The target is an alkylhydroperoxidase AhpD family core domain-containing protein from Actinomycetes.

Target sequence: MEPRLAFTETEFAKQYYKNMLANEKLFHEGPVAHRTMELVKLRASQINGCGYCVDMHYKDAVHGGEDPERLNLVTVWREAPAFTDEERAALALAEESARLADNPHGVTDETWEGVRKHFDDEQIAALVAMCAQINAWNRINVTLRNPAGFYDPATKAARYRNHDKA

Starting binder sequence: SLEEVYDAQFLILAMHFRFQDEPRTGKGSGATDEEKDRFYELAAEFWAVYDADPNNEERLTAIAAQLKAAAERLR

The two are predicted to dock like this:
Amino acid sequence: MEPRLAFTETEFAKQYYKNMLANEKLFHEGPVAHRTMELVKLRASQINGCGYCVDMHYKDAVHGGEDPERLNLVTVWREAPAFTDEERAALALAEESARLADNPHGVTDETWEGVRKHFDDEQIAALVAMCAQINAWNRINVTLRNPAGFYDPATKAARYRNHDKA
Amino acid sequence: SLEEVYDAQFLILAMHFRFQDEPRTGKGSGATDEEKDRFYELAAEFWAVYDADPNNEERLTAIAAQLKAAAERLR
């Protein structure tokens, strides 16, 4: 799969991404645990079919110490005991926020009540904003057909060398 | 400055796509493996510092300047 546009070679993308990266710093410093935010990013990316994003967020989570077996169960989190009730509330929000077109009620009252039970107002603001931001990243990468599988979490860039000796 | 830090983050992202597309576009094809290695060593250092404290502007700005200089060699 070849990318549709050298998007990051444009001046518009430079300015646009710098604003999005400032938002990423806000989330990094924000009141929601990094572990929970990674689950939200990964799940939304799976629903939106953003392979570039799934590759990144899986690898970032593992690089940060997350259990790969737990991450493998994110797609089926309802059936897995590996997630806390707090994490399940965040995952439910991530799913419904990524499926607005498919759900006539948007984010359900049940999901909202779960979020209210586990998070305070500052945390909820951060989670809602993260859901919007990850969907924006997903749409950019899917539209441009940016390929999956090359992300290196240490550099936050693609591997440029073939590690065929592995 | 904070702007230089964000410029560095974008630069790492842009070089990612440039090298991924190099067979198609030829951009970056004049760089040696050593020059590419230097850039990615700096990127790893940048993100290690950032992940520890994204407000460490003095260290992040110093690495950002080195990233910018390294990227100019990669064309």

All structures and binding outcomes here are computed predictions, with no experimental measurements behind them.

When D37T is modeled in the binder, the stability of the complex is essentially unaffected. D37, on the second helix, hydrogen-bonds to target Y160 and forms a salt bridge with target R161, whereas the short, neutral threonine only grazes Y160. A new salt bridge between binder D51 and target K156 may compensate. The starting design remains the current lead.

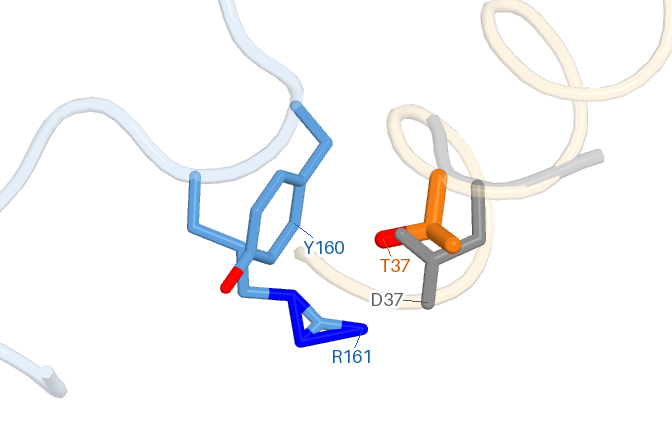
D37T beside target Y160 and R161, with the old side chain in gray, the new one in orange and target residues in blue. The close-ups each come from a single predicted structure, whose polar contacts are dashed; only those that persist from model to model count as bonds in the text.

A14Y and N55K modify the binder together, and its predicted affinity falls sharply. No reliable complex emerges. A14 lies near target T8 and E9, where a tyrosine may not fit. N55, in a loop, hydrogen-bonds to target K25 and E29, and a lysine there could repel K25. Either might be responsible, and neither is kept.

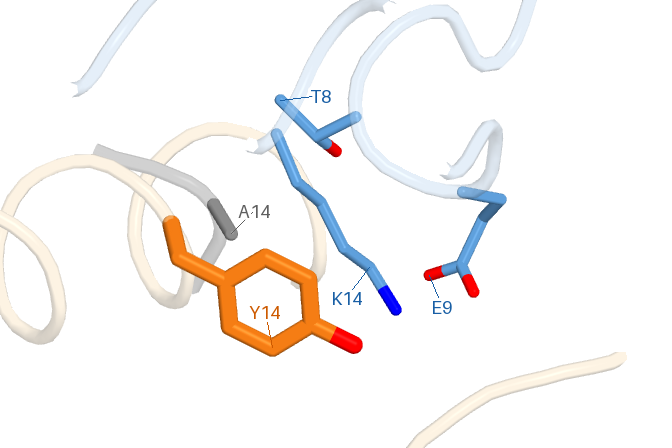
A14Y with target T8, E9 and K14.

In the F10M, Q20M, Y50D mutant, the predicted interaction is greatly weakened, again without a dependable binding mode. In the current lead, F10 rests against target T8, A13, K14 and Y17, Q20 against target P147, and Y50 against target H28. Losing two aromatic rings at once is a plausible cause, but the individual effects cannot be separated.

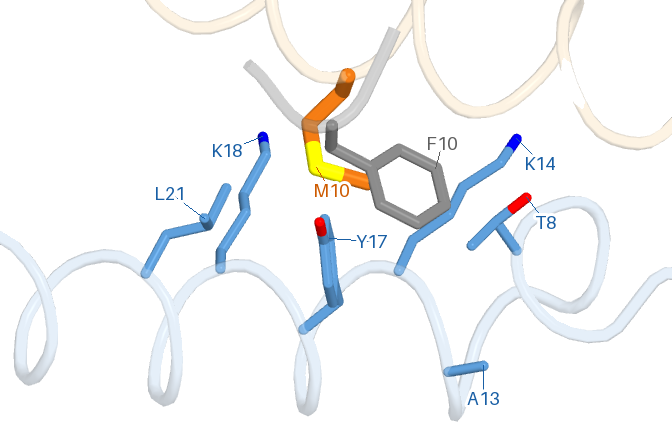
F10M with target T8, A13, K14, Y17, K18 and L21.

Placing Y6V, Y40W and Y50R in the binder weakens predicted binding. Valine still meets target K18 and A22, but tryptophan keeps only target T155 and A157, giving up the contact that Y40 makes with target Y160. Arginine still lies against target H28 while bringing a positive charge near target K156, which probably carries a cost. The set is dropped.

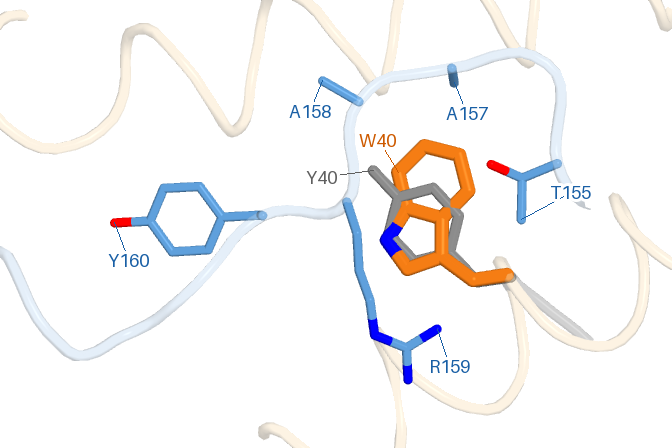
Y40W with target T155 and A157 through Y160.

When A43Q is modeled, the complex is destabilized. Glutamine keeps the alanine's contact with target T155 and adds a hydrogen bond to its backbone, yet binder Y40, about a helical turn away, loses its hold on target A157 and Y160. The larger side chain seems to disturb its neighbor's packing, and new contacts with target N162 do not make up the difference. Alanine stays.

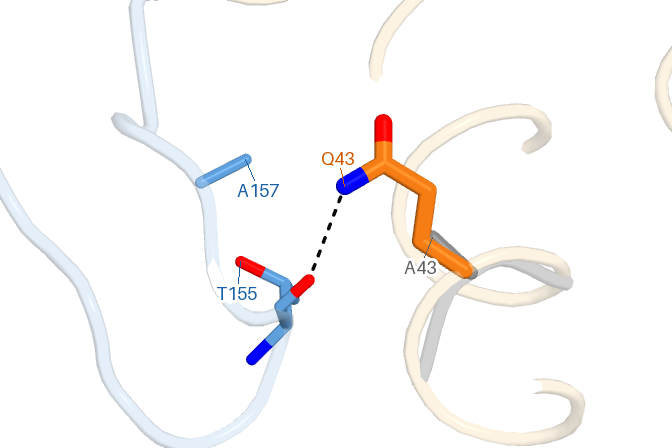
A43Q with target T155 and A157.

With Q20W and W47S, the binder's predicted affinity holds steady. The new tryptophan extends from target P147 to P3 and F150. Serine preserves the hydrogen bond to the backbone of target T155 and the contact with target K156, but no longer packs against T155. A gain at one site may offset a loss at the other, and the current lead is unchanged.

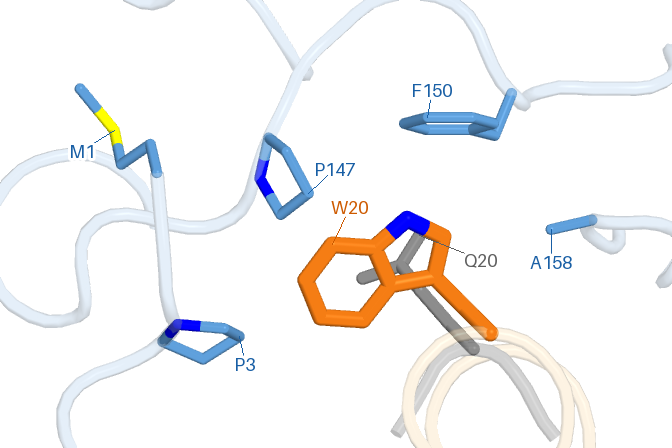
Q20W with target M1, P3, P147, F150 and A158.

In the D7E, Q9L, D33F, N55Y mutant, the modeled interaction is much weaker, and the binder cannot be placed with confidence. The mutations put at risk the salt bridge from D7 to target K18, the contact of D33 with target R161, and the hydrogen bonds from N55 to target K25 and E29. Q9 only skims target L21. No single cause can be assigned, and all are discarded.

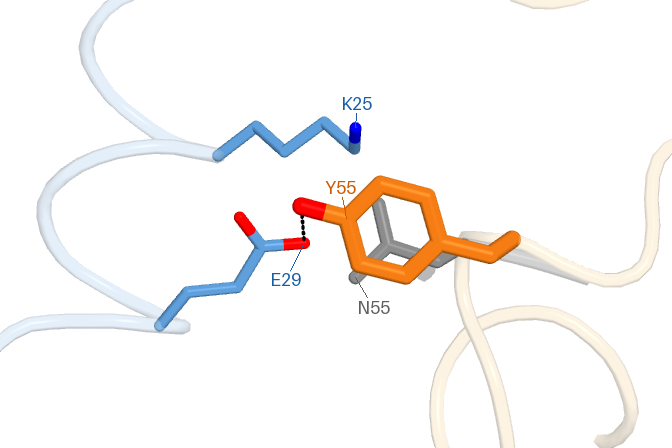
N55Y with target K25 and E29.

Introducing E3D, Y6D and F19N leaves predicted binding about as it is. Position 3 loses its salt bridge to target K18, and position 6 gives up most of its packing on target K18 and A22, while N19 settles against target Y160. The contacts do not readily explain why so little changes. The current lead stands.

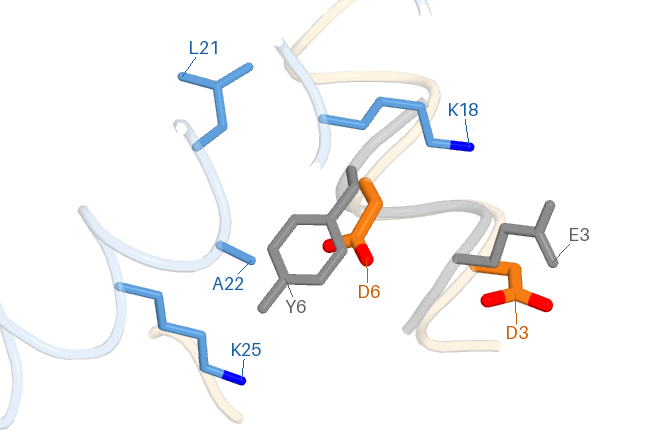
Y6D and E3D with target K18, L21, A22 and K25.

When F19H, K27R, K36Q and A43I are modeled together, the complex is less stable. Positions 19 and 36 remain at the fringe of target Y160, position 27 loses a faint contact with target E9, and I43 touches target T155 as alanine does. These small differences offer no clear explanation, although position 43 is again enlarged. None is retained.

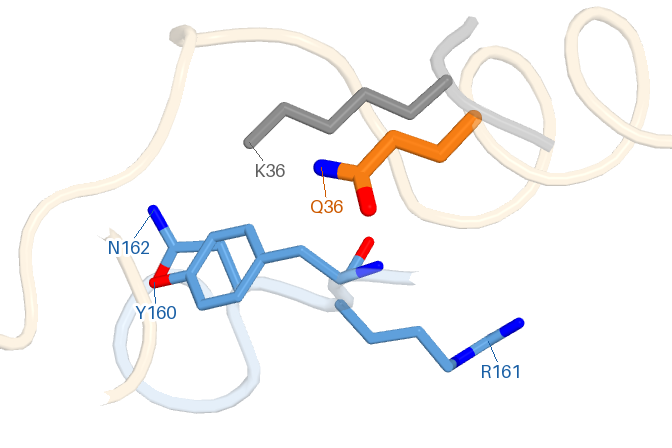
K36Q with target Y160, R161 and N162.

The binder next receives E3I, R18L, K27R and Y50H, and its predicted affinity drops steeply, leaving no trustworthy complex. The hydrophobic replacements cannot form the salt bridges from binder E3 to target K18 and from binder R18 to target E9. That loss may matter, but so may altering Y50 beside target H28. The mutant is set aside.

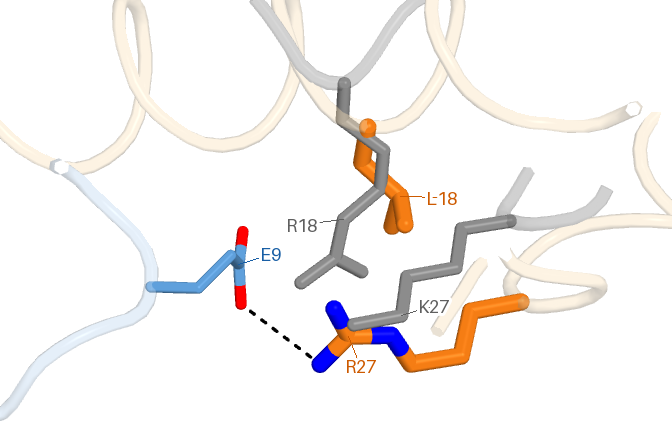
R18L and K27R with target E9.

In the Y6L mutant, the predicted interaction is strengthened. Tyrosine at this first-helix position packs against target K18 and A22, and leucine keeps both while also reaching target L21. Binder Y50 gains a contact with target K25 as well. A branched aliphatic side chain of this length appears to suit the nonpolar patch formed by leucine, alanine and the lysine's hydrocarbon stem. This mutant becomes the current lead.

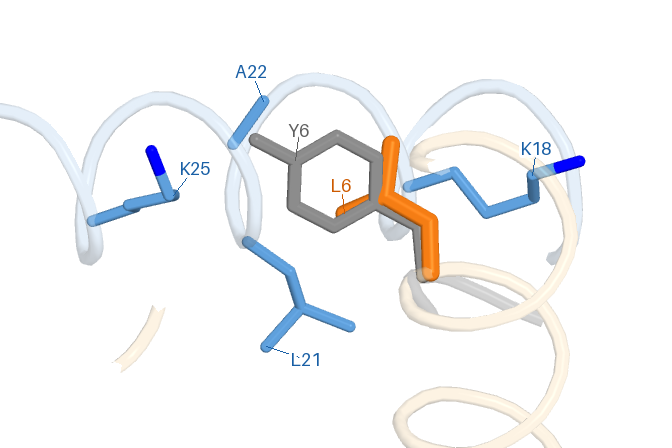
Y6L with target K18, L21, A22 and K25.

Adding F17I and A43M weakens predicted binding. F17 lies against target T8, Y52 and N146, whereas the shorter isoleucine loses Y52 and hardly reaches the others. Methionine extends from target T155 to A157. Both the lost ring and the added bulk at position 43 are suspects, and neither mutation is carried forward.

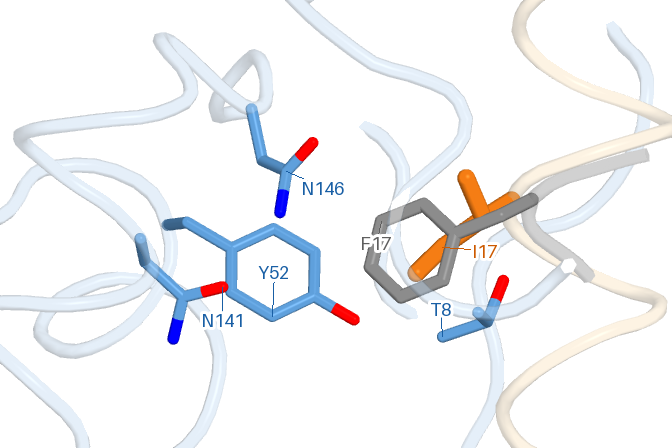
F17I with target T8, Y52, N141 and N146.

When E3D and Q20M are modeled, the complex is stabilized. This time D3 preserves the salt bridge to target K18, while methionine adds target F150 to the glutamine's contact with P147. A flexible nonpolar chain suits these two rings and is the likelier source of the gain, although it is not tested alone. Both mutations join the current lead.

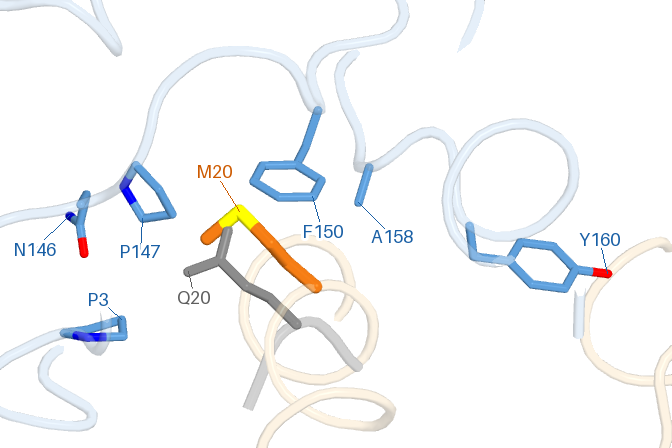
Q20M with target P3, N146, P147, F150, A158 and Y160.

With L6I, F10Y, D37Y and Y50E, the binder's predicted affinity falls a long way. Isoleucine loses target A22. Y10 hydrogen-bonds to the backbone of target T8 and meets K18, but stops packing on T8 and A13. Y37 trades polar bonds to target Y160 and R161 for simple contact with Y160, and E50 scarcely reaches target H28. Binder P54 and N55 also release target K25. The damage appears widely spread, and the set is dropped.

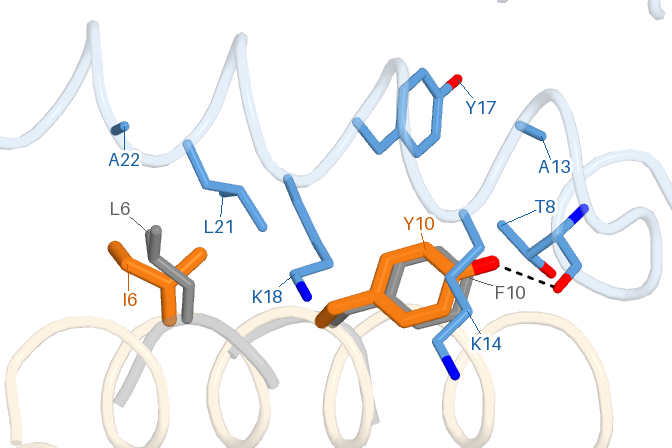
F10Y and L6I with target T8, A13, K14, Y17, K18, L21 and A22.

In the L6E mutant, the computed interaction is weakened. Glutamate loses target L21 and only brushes K18 and A22, forming no salt bridge with the lysine. The leucine's nonpolar packing seems to be worth more here than a complementary charge, so leucine stays.

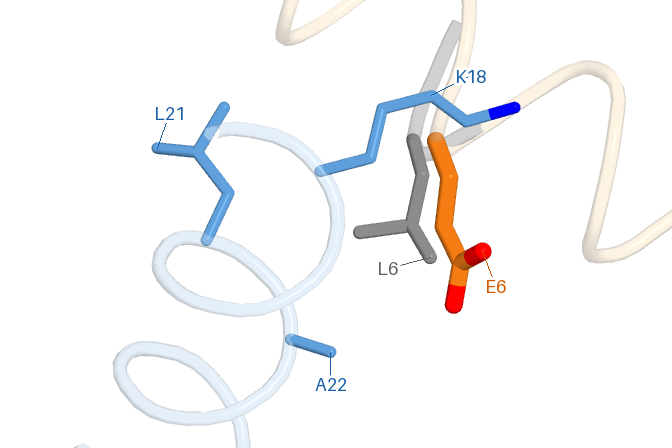
L6E with target K18, L21 and A22.

Introducing Q9P, A14N and M20Y greatly weakens predicted binding. N14 gains hydrogen bonds to target E9 and the backbone of T8, but Y20 leaves target P147 and F150 for Y160, and binder H16 loses target Y52. Proline, still only grazing target L21, may also distort the first helix because it lacks a backbone amide hydrogen. The current lead is retained.

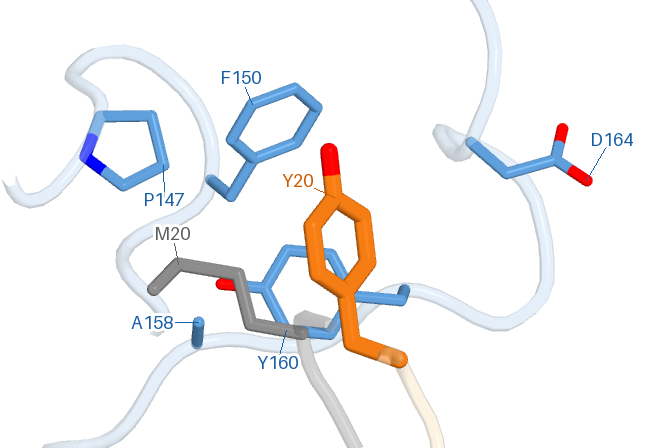
M20Y with target P147, F150, A158, Y160 and D164.

When F19I, D21R, R24I and K36Y are modeled, the complex is stabilized. I19 reaches target A158 where phenylalanine has no steady contact, and I24 firms up a marginal contact with target E2. Y36 packs on target Y160 as lysine does, while R21 stays peripheral. Binder D33 and Y40 gain hydrogen bonds to target Y160, though D37 loses its salt bridge to target R161. The improved fit probably reflects several changes, and all four enter the current lead.

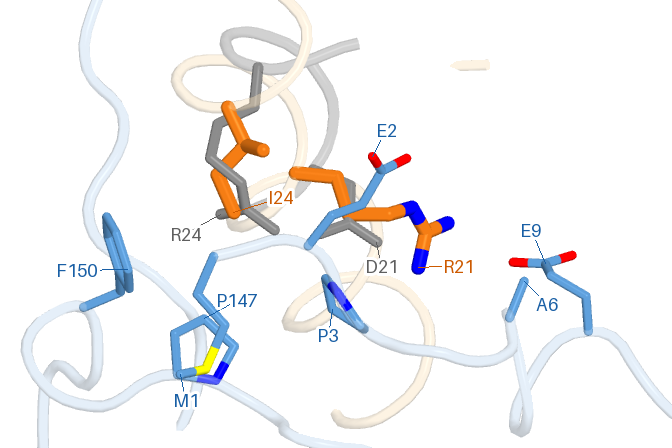
R24I and D21R with target M1, E2, P3, A6, E9, P147 and F150.

Q9M, R21Y and P23R then modify the binder, and its predicted affinity rises. Each position goes from little or no contact to a definite one. M9 packs on target L21, and Y21 on target E2. R23 lies against target F150 and Y160 and hydrogen-bonds to the backbone of target R159, a use of both its long stem and its polar tip. The credit cannot be divided, and all three are kept.

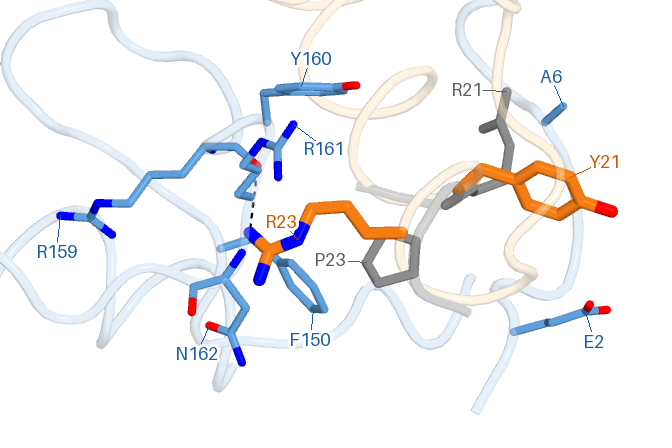
P23R and R21Y with target E2, A6, F150, R159, Y160, R161 and N162.

This mutant is the best design overall, with a confidently modeled interface and far stronger predicted binding than the start. It carries E3D, Y6L, Q9M, F19I, Q20M, D21Y, P23R, R24I and K36Y.

Final binder sequence: SLDEVLDAMFLILAMHFRIMYERITGKGSGATDEEYDRFYELAAEFWAVYDADPNNEERLTAIAAQLKAAAERLR

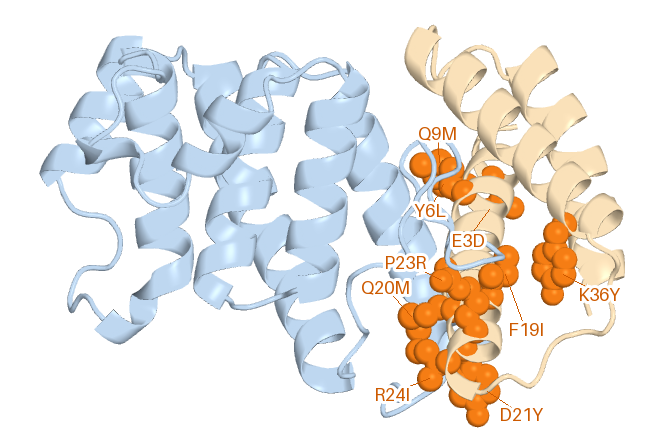
The final complex, with the target in pale blue, the binder in pale orange and side chains that differ from the start as orange spheres.

The predictions favor a first helix that presents a largely nonpolar face to this target. Leucine at binder position 6, the only gain traced to a single mutation, covers target L21 and A22 alongside M9. F10 and F17 supply rings against target Y17 and Y52, with H16 also meeting Y52. I19, M20, R23 and I24 cover the target loop around P147, F150, A158 and Y160. Charged partners flank this face, with binder D3 and D7 at target K18 and binder R18 at target E9. Beyond it, the favored design sets Y36 and Y40 against target Y160, a small alanine at 43 against target T155, and Y50 and N55 near target K25, H28 and E29.

The predictions argue against replacing L6 with glutamate or enlarging A43. Mutants altering F10, A14, F17, R18, Y50 or N55 also fare poorly, though always alongside other mutations, whereas the tested changes to D37 alone and to W47 with Q20W are tolerated. Extra hydrogen bonds are not favored when they come at the expense of existing packing.